# Substitutions in a minibinder for a LexA repressor DNA-binding domain-containing protein

The target is a LexA repressor DNA-binding domain-containing protein from Betaproteobacteria.

Target sequence: MESTVEHANSYLQYLELSQKTKMYQAMFAERPICEKLLGMIALENEAGKPYTVSEIMRLEHLGSPCTIHRRMETLREAGLIAQVYKNGDRRTKYLVPTRTASRYFKVMDHVIRQSIAISHSVSA

Starting binder sequence: SLSRSEKERLTQEIKEIAREARSLFIEMKKEIRKKGGPNAEELLKAVEESFEMMMDMLEQMLSQIN

Backbone model:
């Protein structure tokens, strides 16, 4: 059973905790824009609606279009995202995470789950 | 509050995360060096910084257990 609570909760819980706690606020503020951008690309791809290159530029809360483009290219050069065409449309490139990015997300998911467990036990 | 045995279990889980992260970050650096793109040095620095931030976070988690 894919519960919106567990699958979405590891990332959403991380975002909520990073905004509400001193320790997580430090991690959120220092998180590289590339890592945040990678997470958004992966989430939309998992939902079946991967970003186009044009659409990624509209994430204005992450910076100017020039900055976002530069960070997207950094992710691609690092092998963390790939550009793919959908069948029947050779003009539109979509952004998807690679296998290396999936391994990174698995490590981060484990970190976040343990962080939440410890925070609840300490706070209680 | 945490029992002594739960503190020990959580400590071992955090150490395992640290080992998994080290392995992943070593592999990521290997792939960047192998590809040798024009931004390889900058990317290696970014990967190392991300690893250091993760290790700092894990150390803070260990401190909270005590």

All structures and binding effects described here are computed, not measured.

## The binder's helices and N-terminal loop

Relative to the starting design, which is the first incumbent, L24F weakens the predicted association with the target. It puts a larger aromatic ring in place of a leucine in binder helix 1. Neither design can be placed reliably on the target, so contacts cannot explain the loss.

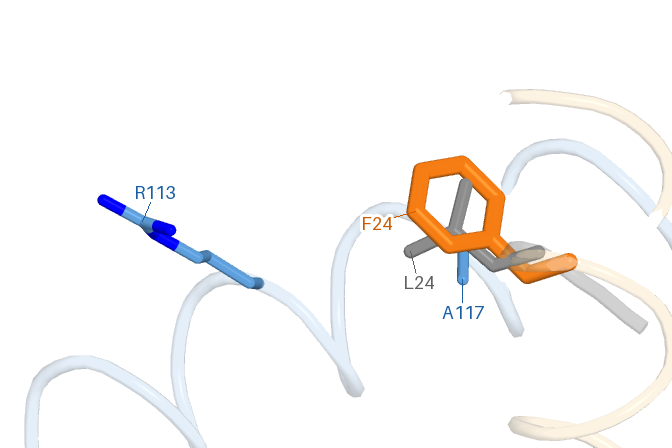
L24F with the old binder laid onto the new pose, showing the old side chain in gray, the new one in orange and target Arg113 and Ala117 in blue. In every panel, a dashed line is a polar contact in that particular model; the description keeps to bonds found in a majority of the models.

Predicted binding by the Q60F mutant trails that of the incumbent. A polar amide in binder helix 2 becomes a hydrophobic ring, but the pose stays uncertain and neither side chain has a known partner.

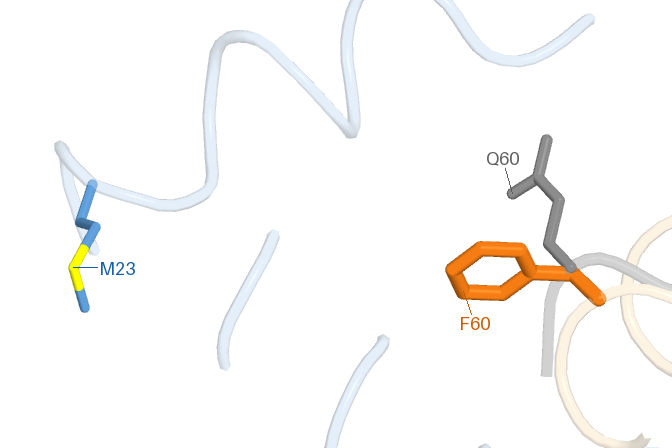
Q60F, shown with target Met23.

With L2R, the binder likely ranks below the incumbent. The substitution brings a positive charge into the binder's N-terminal loop, again with no dependable pose to interpret.

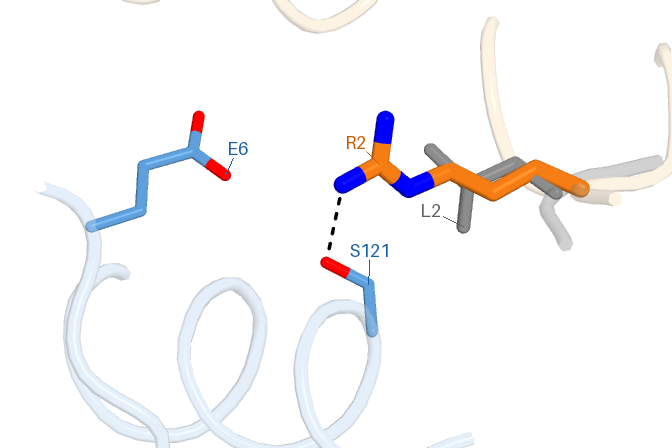
L2R with target Glu6 and Ser121, the old binder laid onto the new pose.

The next mutant carries I14Y, and the computed outcome is a decline in binding. A branched aliphatic side chain in binder helix 1 becomes a bulkier phenol. How either meets the target is unresolved at this stage.

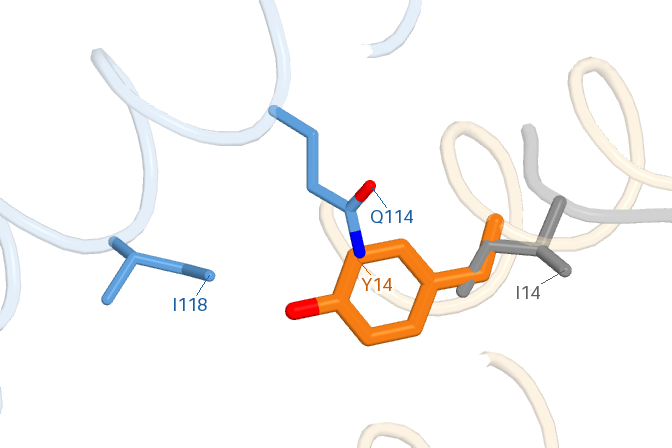
I14Y, shown with target Gln114 and Ile118.

Q60N leaves predicted binding essentially unchanged. Although the pose is still unsettled, comparison with Q60F suggests that this binder position accepts a shorter amide more readily than an aromatic ring.

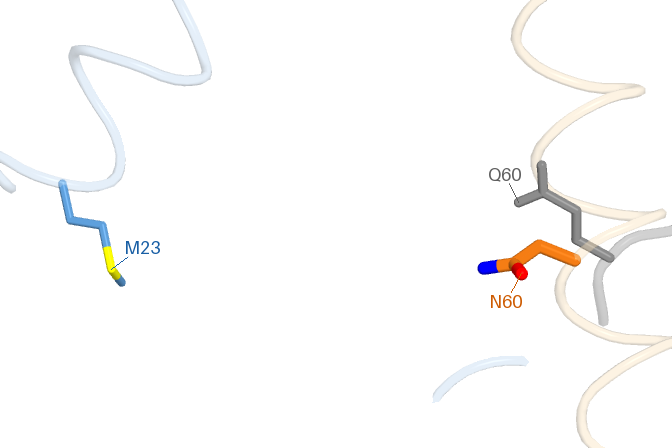
Q60N, shown with target Met23.

Consider E13H. Relative to the incumbent, the expected affinity is lowered. Binder helix 1 trades a carboxylate for an imidazole, with no trustworthy contacts before or after. The starting design remains the incumbent.

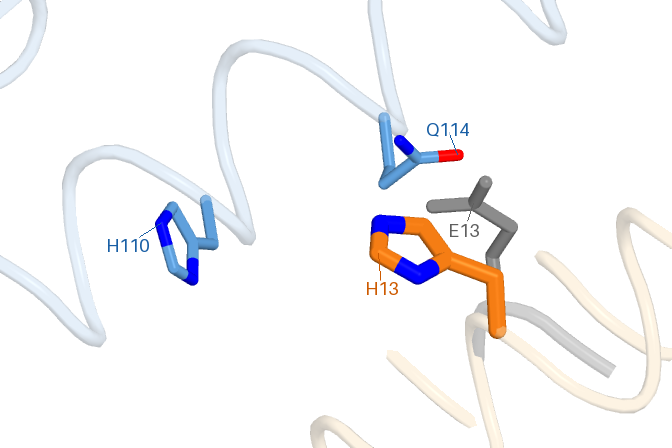
E13H, shown with target His110 and Gln114.

Compared with the incumbent, M53Q strengthens the modelled association with the target. The complex now has a credible pose, yet Gln53, in binder helix 2, makes no persistent contact with the target. Replacing methionine with a polar amide may help indirectly, perhaps by favoring one arrangement of the helices, but the contacts do not show how. M53Q is carried forward.

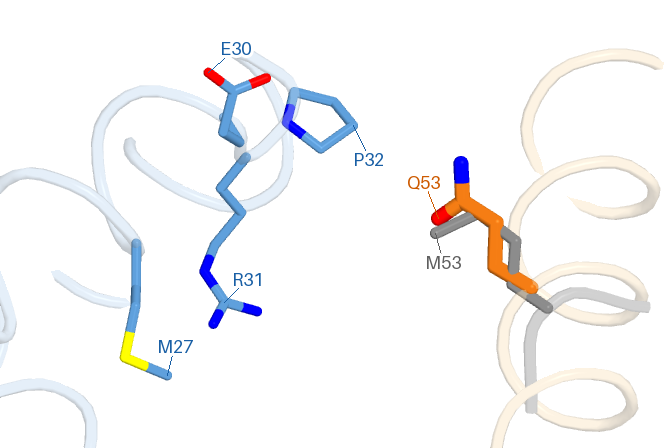
M53Q, shown with target Met27, Glu30, Arg31 and Pro32.

## Around target Gln114 and Ile118

Predicted binding by the I65Y mutant falls far behind that of the incumbent. Binder Ile65, at the end of helix 2, rests against target Ile118 in a pairing of aliphatic side chains. With tyrosine, the binder no longer has a well-defined placement. A plausible inference is that the long ring and its hydroxyl fit poorly where a compact hydrophobic group sits comfortably.

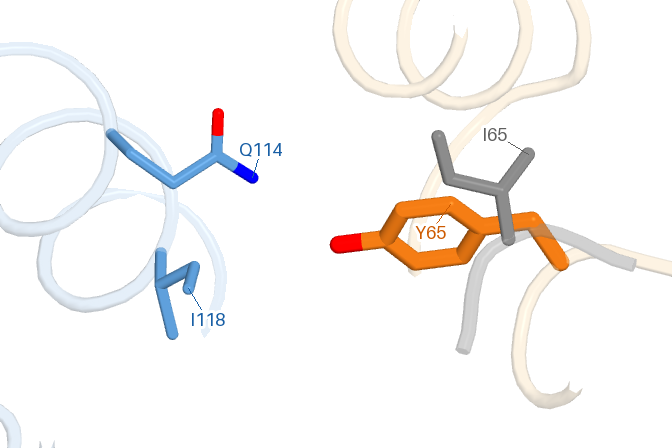
I65Y, shown with target Gln114 and Ile118.

With I17T, the design likely ranks far above the incumbent as a binder. Ile17, in binder helix 1, lies against target His110, Val111 and Gln114. Thr17 keeps the His110 contact, gives up Val111 and forms a hydrogen bond to Gln114. Its neighbors adjust too: binder Leu10 now meets target Gln114 and Ala117, and binder Glu13 exchanges its packing against Gln114 for a hydrogen bond from its own backbone.

Threonine is branched like isoleucine, but it is smaller and carries a hydroxyl. It probably suits this spot because it offers the target's amide a polar partner while letting the surrounding helix settle. I17T joins M53Q in the incumbent.

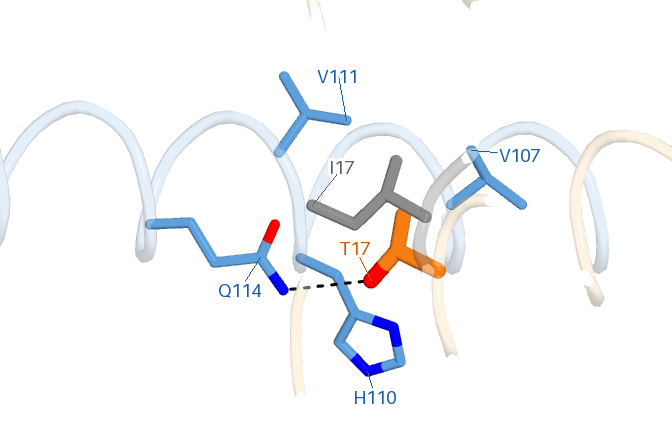
I17T, shown with target Val107, His110, Val111 and Gln114.

The substitution E13Q follows, and the computed outcome is no appreciable change in binding. Binder Glu13 and Gln13 both hydrogen-bond to target Gln114 through the backbone, which may be why removing the side chain's charge matters little. The incumbent keeps Glu13.

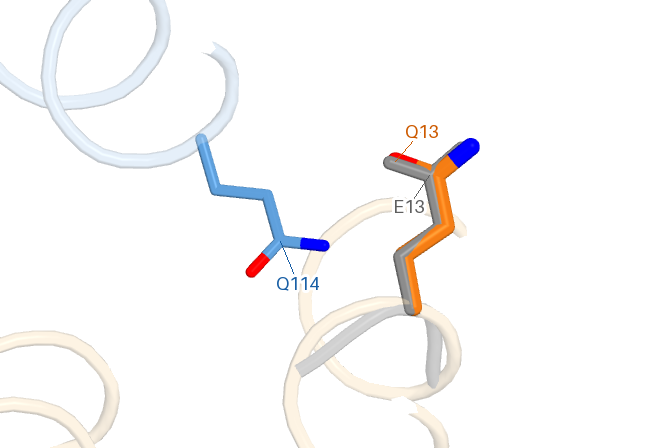
E13Q, shown with target Gln114.

## Around target Glu77 and Ala78

I32K greatly weakens predicted binding to the target. Ile32, late in binder helix 1, sits against target Ala78, whereas the lysine mutant has no reliable pose. An alanine methyl group offers nothing to offset a charge, so lysine may both remove hydrophobic packing and be costly to bury. Ile32 stays.

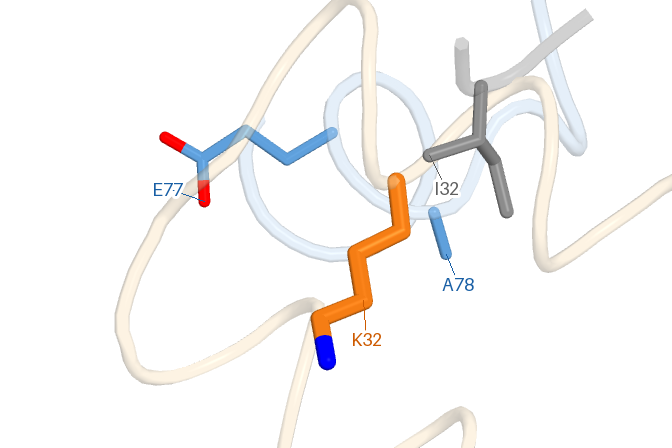
I32K, shown with target Glu77 and Ala78.

Consider N39H. The expected affinity is neither raised nor lowered to any clear degree. Asn39, in the loop between the binder's helices, only grazes target Glu77, while His39 forms a hydrogen bond to it. A new hydrogen bond need not pay off: in a loop, it may simply replace bonds to water. The substitution is not kept.

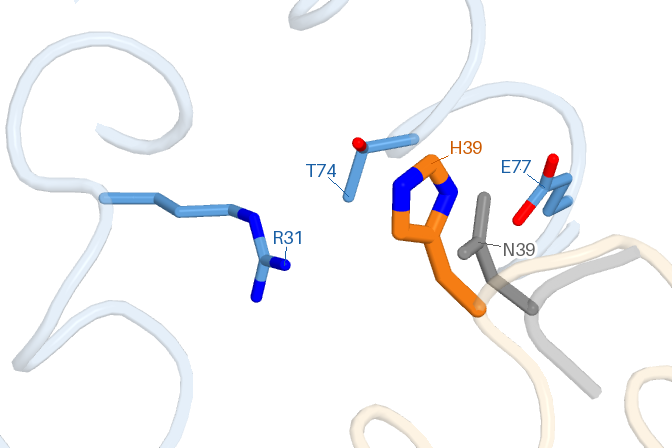
N39H, shown with target Arg31, Thr74 and Glu77.

## Along the target helix from Arg103 to Gln114

Relative to the incumbent, L24A sharply weakens the modelled association. Binder Leu24 nestles against target Arg103 and Tyr104, where the arginine's hydrocarbon stem and the tyrosine's ring can offer nonpolar surface. With alanine, the binder's placement becomes uncertain. A lone methyl group is probably too small to fill this space, and the mutant is set aside.

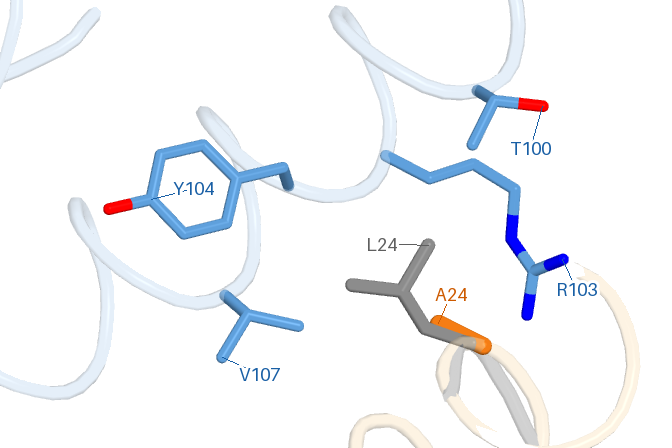
L24A with target Thr100, Arg103, Tyr104 and Val107, the mutant laid onto the earlier design's pose.

Computed binding by the E13S mutant resembles that of the incumbent. Binder Ser13 retains the backbone hydrogen bond to target Gln114 and also bonds to it through the side chain, while binder Thr17 loses its packing against target His110. The gain and loss may cancel, and Glu13 is retained. Position 13 thus tolerates glutamine and serine, though histidine fares worse in the starting design.

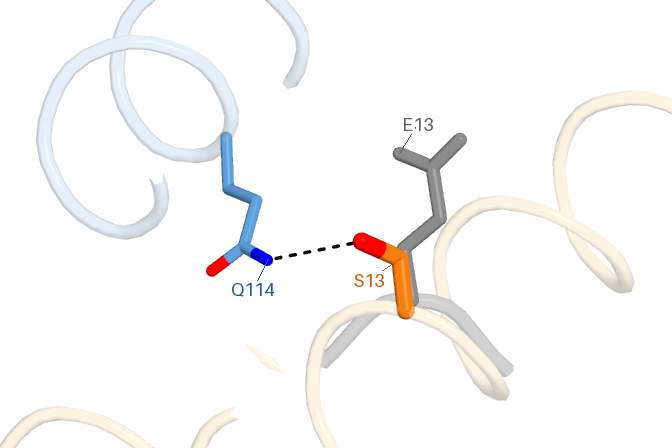
E13S, shown with target Gln114.

With L24V, the binder is predicted to rank above the incumbent. Binder Val24 packs against target Arg103 and Tyr104, as leucine does. Elsewhere, binder Ala21 gains contact with target Val107 and binder Glu31 with target Gly79, while binder Leu43 parts from target Glu77.

Valine may be large enough to preserve the packing that alanine cannot, yet short enough to let helix 1 approach more closely. The decline with phenylalanine fits this size preference, although that comparison involves the starting design and its uncertain pose. L24V is carried forward with I17T and M53Q.

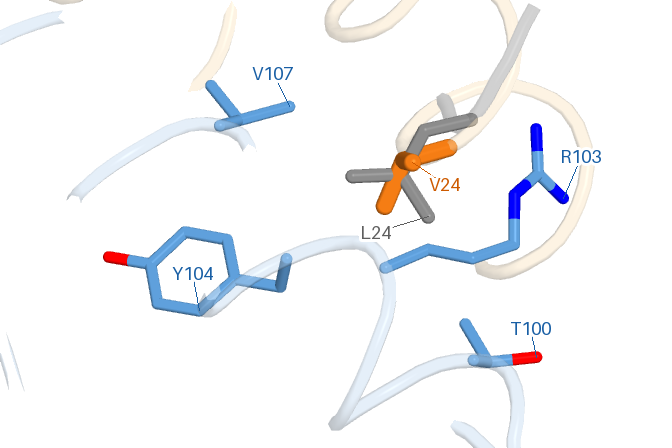
L24V, shown with target Thr100, Arg103, Tyr104 and Val107.

## The target's helix end, Arg76 to Gly79

The binder next receives G37S, and the predicted outcome is no real change in binding. Glycine and serine at this loop position both just brush target Glu77. Binder Glu27 gains packing against target Thr100, but binder Lys35 loses its hydrogen bond to the backbone of target Arg76. The trade appears roughly even, and Gly37 stays.

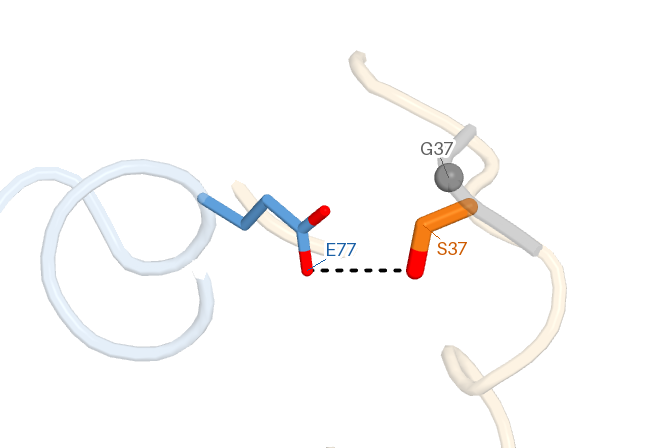
G37S, shown with target Glu77.

E31N leaves modelled binding about where it is. Like Glu31, Asn31 in binder helix 1 lies against target Ala78 and Gly79, and its amide adds a hydrogen bond to the Ala78 backbone. Once more, binder Glu27 picks up target Thr100 while the bond from binder Lys35 to target Arg76 disappears. The contacts seem to be rearranged without net benefit, so the incumbent stands.

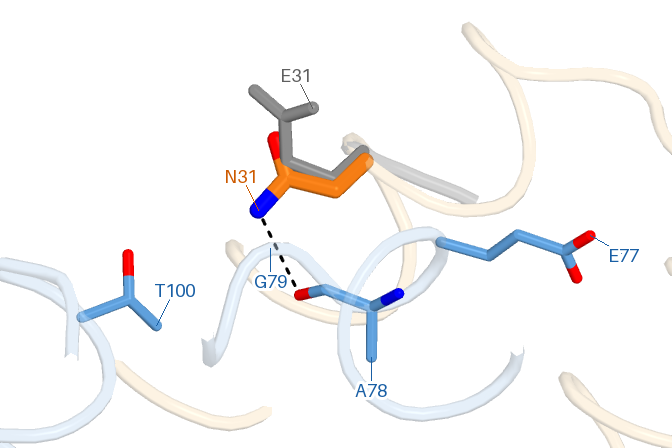
E31N, shown with target Glu77, Ala78, Gly79 and Thr100.

## The whole interface

The best design overall is I17T/L24V/M53Q. It is predicted to bind far better than the starting design, and its interface is modelled with confidence.

Final binder sequence: SLSRSEKERLTQEIKETAREARSVFIEMKKEIRKKGGPNAEELLKAVEESFEQMMDMLEQMLSQIN

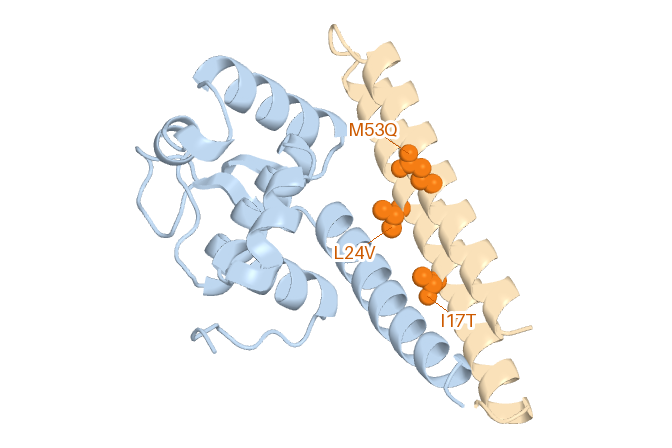
The final complex, with the target in pale blue, the binder in pale orange and the I17T/L24V/M53Q side chains as orange spheres.

The predictions favor a binder that lays compact hydrophobic side chains along the target helix from Arg103 to Ile118 and supplies polar partners where that helix presents them. At binder position 24, facing target Arg103 and Tyr104, valine is the best of the residues tried. At position 17, threonine is favored over isoleucine, and it joins the backbone of binder Glu13 in hydrogen bonding to target Gln114. Binder Ile32 and Ile65 appear to anchor opposite ends of the interface, on target Ala78 and Ile118. Glutamine is preferred to methionine at binder position 53, despite lacking a lasting target contact.

Other contacts are present in the model but untested by substitution. Binder Glu20 forms a salt bridge with target Arg103, and binder Ser23 hydrogen-bonds to the same arginine. Binder Met28 covers target Leu80, while binder Met54, Met57 and Met61 line target Val107, Val111 and Ile118, respectively.

The predictions disfavor alanine at binder position 24, lysine at 32 and tyrosine at 65 most strongly. Ring-bearing residues at 13, 14, 24 and 60, and arginine at 2, also fare worse, though only in tests on the starting design. Extra hydrogen bonds from binder positions 13, 31 and 39 bring no clear predicted gain, so a new contact is best judged together with what happens around it.